Q: A glutamate flanked by histidines marks this site on the target, a peptidase M10 metallopeptidase domain-containing protein from Streptomyces.

The target sequence: MGGETESKGNSAVDDGEIRWTDNTAYDDARKYAISTWQYSGSKIKIVADSALTSNDVEFKDANLGTRATDPLGRYERHGSFGATDYIIFNKQKLAGASKDRLRYVALHELGHALGLCHKSDTVVSLMWKTAPSPGYEITWIPDVDKTSYKKLWG

The starting minibinder, 74 residues long: QEYDIEFKVLGVENGKKVVRVHLVRYVNGKREEKITFFVPGKEDMTDEELRKKIEKLVKEKAKKSPEELFQKID

Folding the sequences together gives this model.
């Protein structure tokens, strides 16, 4: 199993919600991930931020590198009170990516926002450190990840 | 082909096997793993059929770049 500890404190959840702002070109992936993580029985609302509240997460695009070791996406946690976490799409590696590829990246990173950690490659999970091969993306919430979610949020 | 192929069926999702693949070689007795990727397989495929499918995929992808078989996500 992975060495990381899943916890509410490492999530972007505040009072049962993740409030997000949009600064990404990948609108379909953002919408899909938000909808898919609010499956039947889920507890955390994932809602657009308003001008009168602080956001918990910003979806954004950035250049994270093109080397084999550079990621498709990244979750950046900023642990300061009131700080915004980032869900970052690596636009350098995602140029020309399929709809399902982008959706998978958004699903994975939003999993981190919900407090999930990377999972061992011995189980089927959105939270692997290595993305599935192109054309074989996981675009649903596997049972392992629903179990982790339920452990954290009910 | 200088790599051994190790694979494991992790489960069945949407009627297809989810298969983890490791490309492995040993250098001075030390295990060196070059590429890790996942390939769904048909539910009724045998291990021999999966190995052949994986070998074909690796050959096709390795012509372009082995890195295309393996992409990190944070």

What kind of evidence is there?

A: All structures and binding outcomes here come from computation, and none is a measurement.

Q: The first round puts aspartate in place of the binder's Glu13, lysine in place of Ile73 and glutamate in place of Asp74. What happens?

A: Glu13 touches target Val124 and Trp140, Ile73 nestles among target Tyr104, Val105 and His108, and Asp74 pairs with target Arg74. The variant underperforms in silico and has no reliable pose. A charge in Ile73's largely nonpolar pocket is a plausible cause, though not an isolated one.

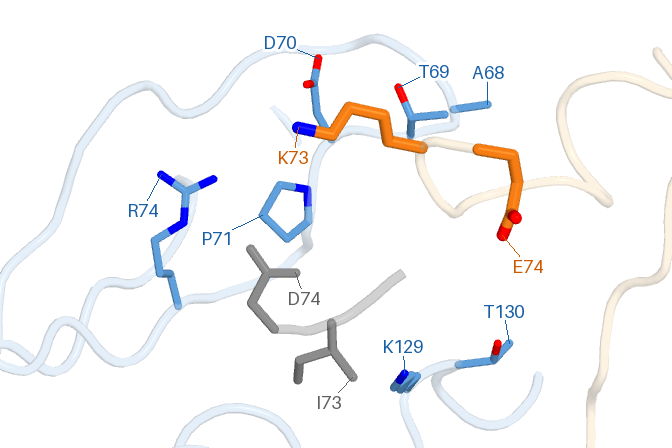
Lys73 and Glu74 are laid onto the earlier pose near target Pro71, Arg74 and Lys129, with old side chains gray, new ones orange and target residues blue. Here and below, any dashes link polar atoms that lie close in one sampled model; the discussion ignores those that don't recur across predictions.

Q: What about aspartate in place of Glu13, tyrosine in place of Phe38 and arginine in place of Glu67?

A: Besides Glu13's contacts, this involves Phe38's with target Asp121 and Trp128, and Glu67's with target Ala68. The predicted effect is negative. The binder's placement is again uncertain, so contacts offer no explanation.

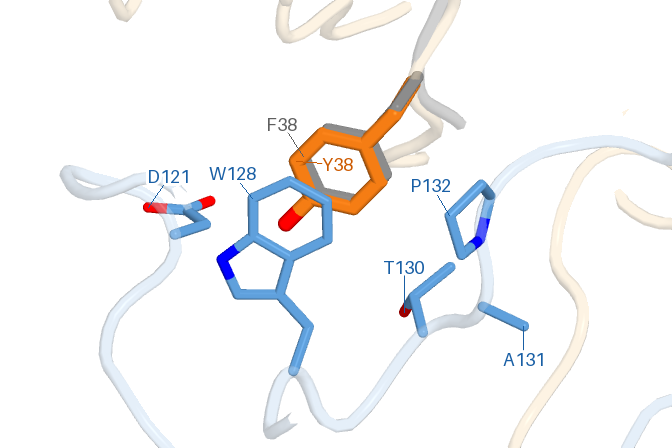
Tyrosine replaces Phe38 near target Asp121 and Trp128.

Q: And leucine in place of both Thr36 and Glu68?

A: Thr36, on the third strand, grazes target Asp121 and Thr130, while loop residue Glu68 grazes target Pro134. The pair outperforms the start in silico and becomes the working design. Neither leucine makes much contact, but binder Phe37 gains target Asp121 as Phe38 leaves Asp121, Trp128 and Ser133. The strand may be settling differently.

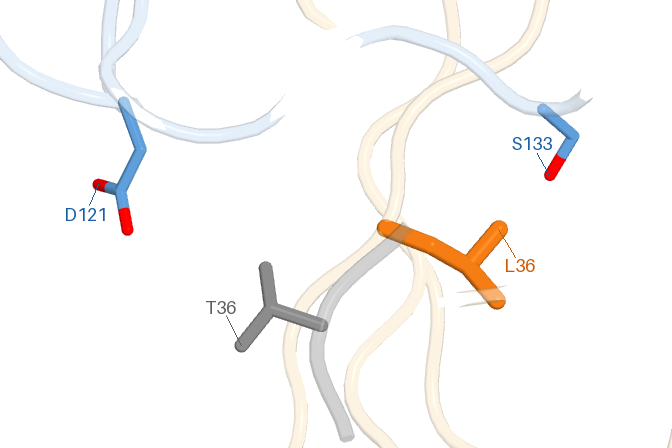
Leucine replaces Thr36 near target Asp121 and Ser133.

Q: How does isoleucine in place of Lys53 fare?

A: This helix lysine only brushes target Tyr136. The mutation is predicted to boost binding and is kept. Ile53 has no lasting target contact, so the interface does not explain the gain.

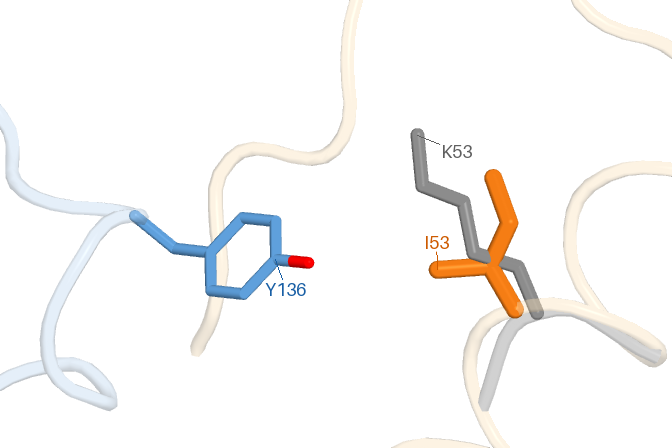
Isoleucine replaces Lys53, shown with target Tyr136.

Q: Glutamate in place of Phe37?

A: From the third strand, Phe37 lies against target Asp121, Trp128, Thr130 and Pro132, with a backbone hydrogen bond to Ser133. The predicted effect is strongly negative, and no dependable pose emerges. Glutamate probably sacrifices the ring's packing while bringing negative charge beside the target's aspartate.

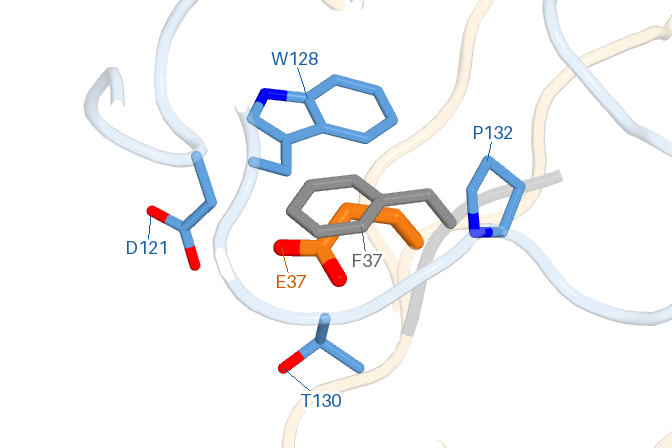
Glutamate replaces Phe37 among target Asp121, Trp128, Thr130 and Pro132.

Q: What does threonine in place of Asp74 do?

A: The terminal aspartate forms a salt bridge with target Arg74, touches Pro71 and bonds through its backbone to Gly73, His108 and His112. Predicted binding is about unchanged, and Asp74 stays. Threonine loses the Arg74 and His108 links but adds a hydrogen bond to Gly73, which may compensate.

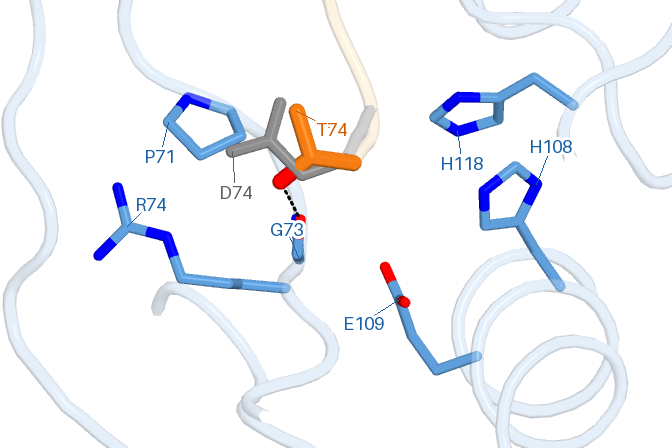
Threonine replaces Asp74 near target Pro71, Gly73 and Arg74.

Q: Serine in place of Gly11, with tyrosine in place of Phe38?

A: Gly11, on the first strand, skims target Val124, and Phe38 now rests on target Tyr136. This variant underperforms by a wide margin in silico. Both new residues keep those contacts, and although binder Val18 loses target Trp128, the size of the drop is not clearly explained.

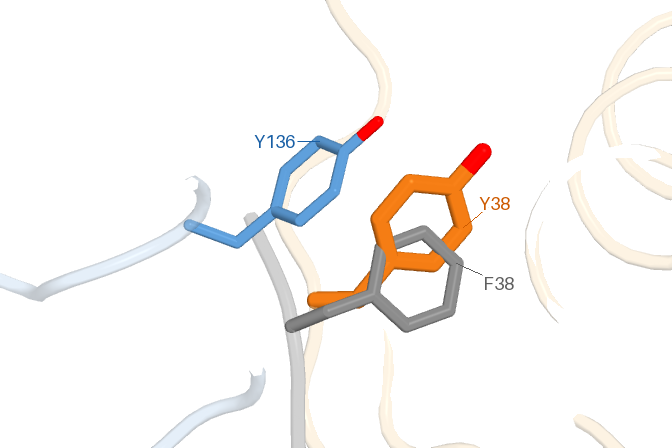
Tyrosine replaces Phe38 beside target Tyr136.

Q: What about methionine in place of both Glu13 and Asn14, and phenylalanine in place of Gln71?

A: Glu13 hydrogen-bonds to target Trp140 and the Asp143 backbone, Asn14 touches Trp140, and Gln71 hydrogen-bonds to target Arg101. Together the mutations are predicted to diminish binding sharply. All the replacements still touch the target, but their side chains cannot make those hydrogen bonds, which may account for the loss.

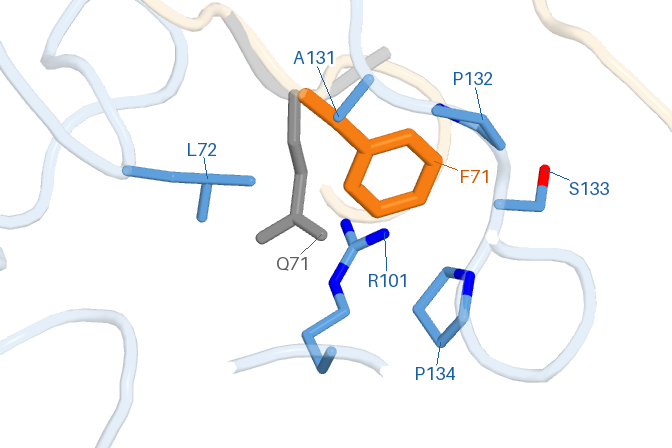
Phenylalanine replaces Gln71 near target Arg101, Ala131 and Pro134.

Q: And aspartate in place of Glu6?

A: Glu6 sits on the first strand with no consistent target contact. The predicted effect is positive, so Asp6 joins the working design. It also stays clear of the target. Binder Phe37 gains a hydrogen bond to target Ser133, so the benefit may be indirect.

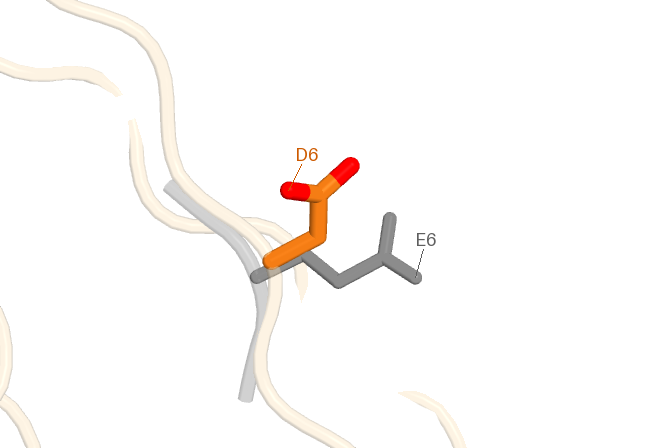
Aspartate replaces Glu6, with no target residue close enough to draw.

Q: This round has valine in place of Ile35, glycine in place of Val39 and glutamine in place of Glu67. How does it compare?

A: Ile35 grazes target Asp121 and Thr130, and Glu67 now lacks a steady partner. Val39 contacts target Tyr136 and Trp140 and pairs backbones with Tyr136. In silico, the variant underperforms. Val35 and Gln67 make only glancing contacts, while Gly39 loses the packing and backbone bond. Flexible glycine may loosen the strand, though its share is uncertain.

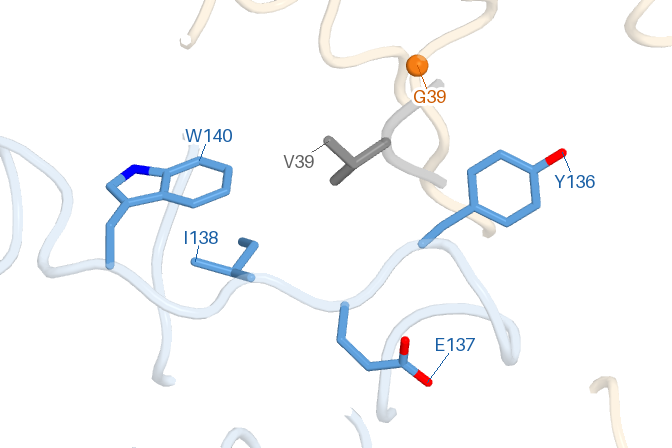
Glycine replaces Val39 near target Tyr136 and Trp140.

Q: Glutamate in place of Arg20?

A: Arg20 reaches from the second strand to form a salt bridge with target Asp121. Reversing the charge is predicted to diminish binding. Glu20 remains next to that aspartate, so attraction probably gives way to repulsion.

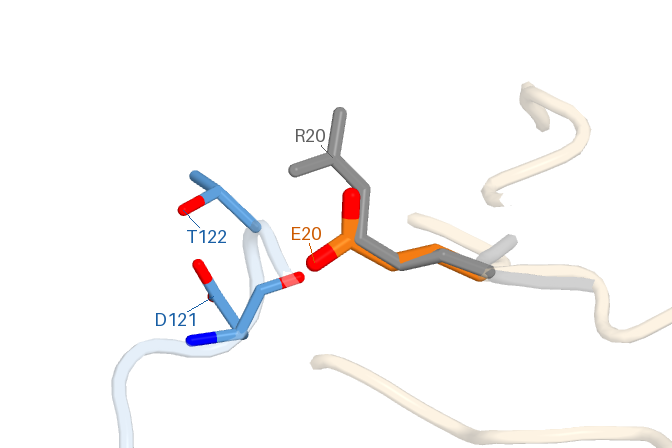
Glutamate replaces Arg20 beside target Asp121 and Thr122.

Q: What comes of methionine in place of Gln71?

A: Gln71 touches target Leu72 and hydrogen-bonds to Arg101 and the Ala131 backbone. The predicted effect is roughly neutral, and the working design stands. Methionine keeps the backbone bond and adds contact with target Pro134, perhaps offsetting the lost Arg101 bond.

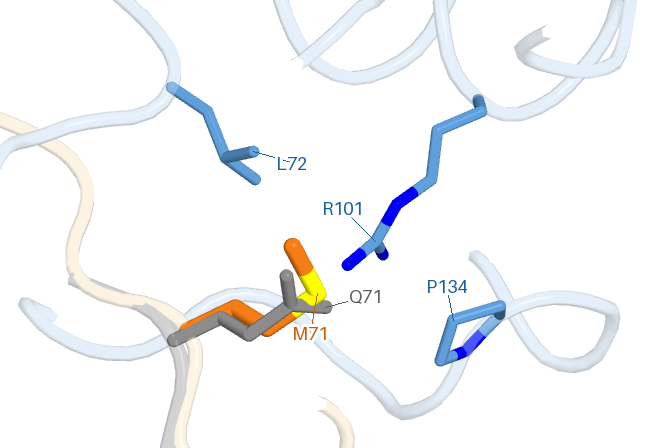
Methionine replaces Gln71 near target Leu72, Arg101 and Pro134.

Q: And glycine in place of Asn14?

A: This loop asparagine leans on target Trp140. The mutation is predicted to diminish binding greatly. Glycine holds no stable contact, which suggests that the side chain matters for covering the tryptophan, shaping the loop, or both.

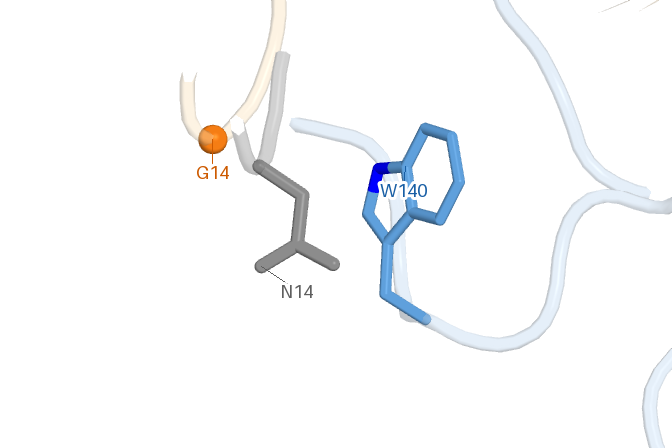
Glycine replaces Asn14 beside target Trp140.

Q: How about phenylalanine in place of Leu10, alanine in place of Val39 and valine in place of Ile73?

A: Leu10 touches target Thr122, Val39 spans target Tyr136 and Trp140, and Ile73 occupies its pocket. The combination underperforms heavily in silico. Phe10 adds target Val124 and Trp128, but Ala39 keeps only its backbone bond, and Val73 no longer reaches target Val105. The smaller side chains may leave gaps, though no single mutation can be blamed.

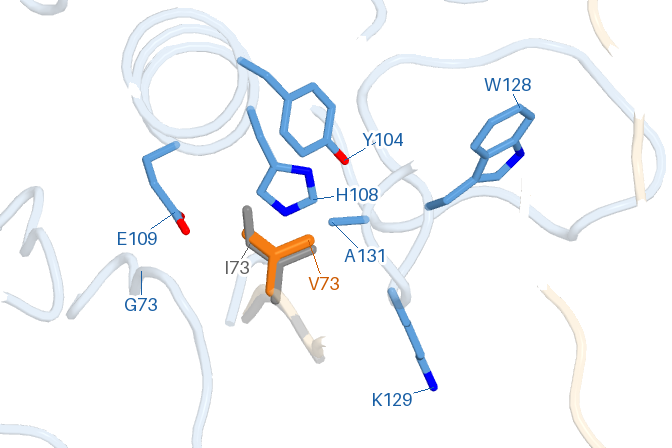
Valine replaces Ile73 near target Tyr104, His108 and Lys129.

Q: Lysine in place of Gly11, phenylalanine in place of Pro40 and methionine in place of Gln71?

A: Gly11 and Pro40 lightly brush target Val124 and Tyr136, respectively, and Gln71 bonds to target Arg101. This set is predicted to boost binding and is carried forward. Lys11 forms a salt bridge with target Asp143, Phe40 lies against Tyr136, and Met71 touches target Ser133. Since methionine alone is about neutral, the other two are likelier contributors.

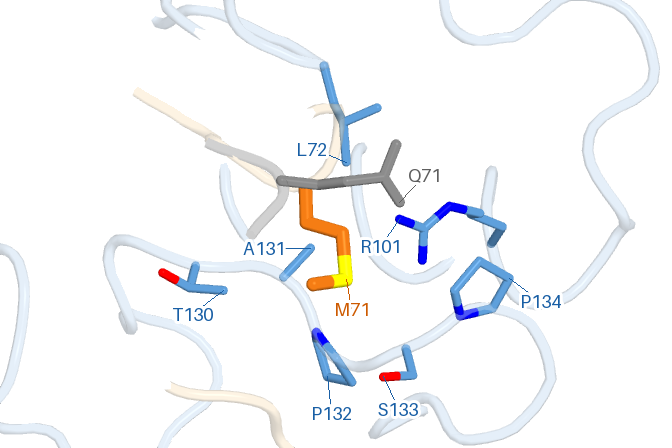
Methionine replaces Gln71 near target Arg101, Ala131 and Ser133.

Q: And serine in place of Lys61, alanine in place of Phe70 and glutamine in place of Met71?

A: Helix residue Lys61 skims target Ser133 and Pro134, Phe70 skims target Ala68 and Lys93, and Met71 rests on Ser133. The variant outperforms the working design in silico and replaces it. Gln71 regains target Leu72 and Arg101, while Ser61 and Ala70 make little or no contact. Given the earlier tie between glutamine and methionine, the restored hydrogen bond may not explain the gain.

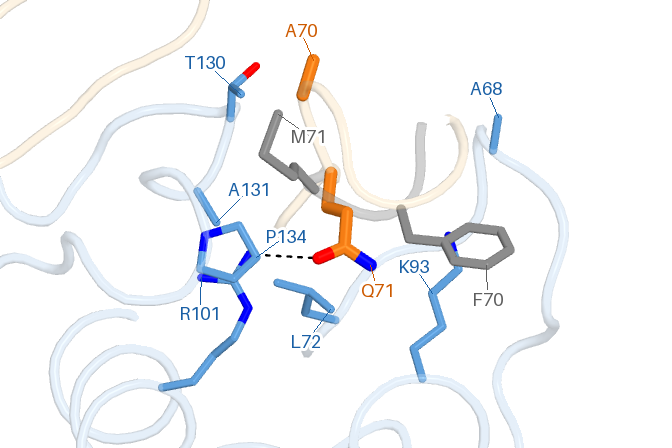
Glutamine replaces Met71 and alanine replaces Phe70 near target Leu72, Arg101 and Thr130.

Q: Which design is best overall?

A: That last one, which far outperforms the start in silico and has a confidently predicted interface. It carries Asp6, Lys11, Leu36, Phe40, Ile53, Ser61, Leu68 and Ala70.

Its sequence: QEYDIDFKVLKVENGKKVVRVHLVRYVNGKREEKILFFVFGKEDMTDEELRKIIEKLVKESAKKSPELLAQKID

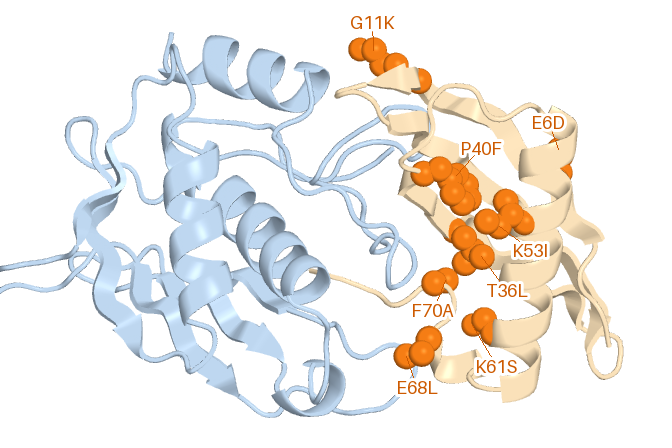
The final complex shows the target in pale blue and the binder in pale orange, with side chains that differ from the start as orange spheres.

Q: So what does this target want from a binder?

A: The predictions favor a hydrophobic third strand: an aromatic ring at binder position 37 against target Trp128 and Pro132, and valine at 39 between phenylalanines around target Tyr136. They favor a positive charge at 20 facing target Asp121, and asparagine at 14 against target Trp140. Support for positions 14, 20 and 37 comes from single mutations. The case for positions 38 to 40 rests on combined changes, as does that for lysine at 11, hydrogen-bonding glutamate at 13 and pocket-filling isoleucine at 73.

The binder's tail is modelled as gripping largely through backbone hydrogen bonds, and it tolerates methionine at 71 or threonine at 74. The predictions argue against glutamate at 20 or 37 and glycine at 14 and, less certainly, against shrinking Val39 or putting a smaller or charged side chain in place of Ile73.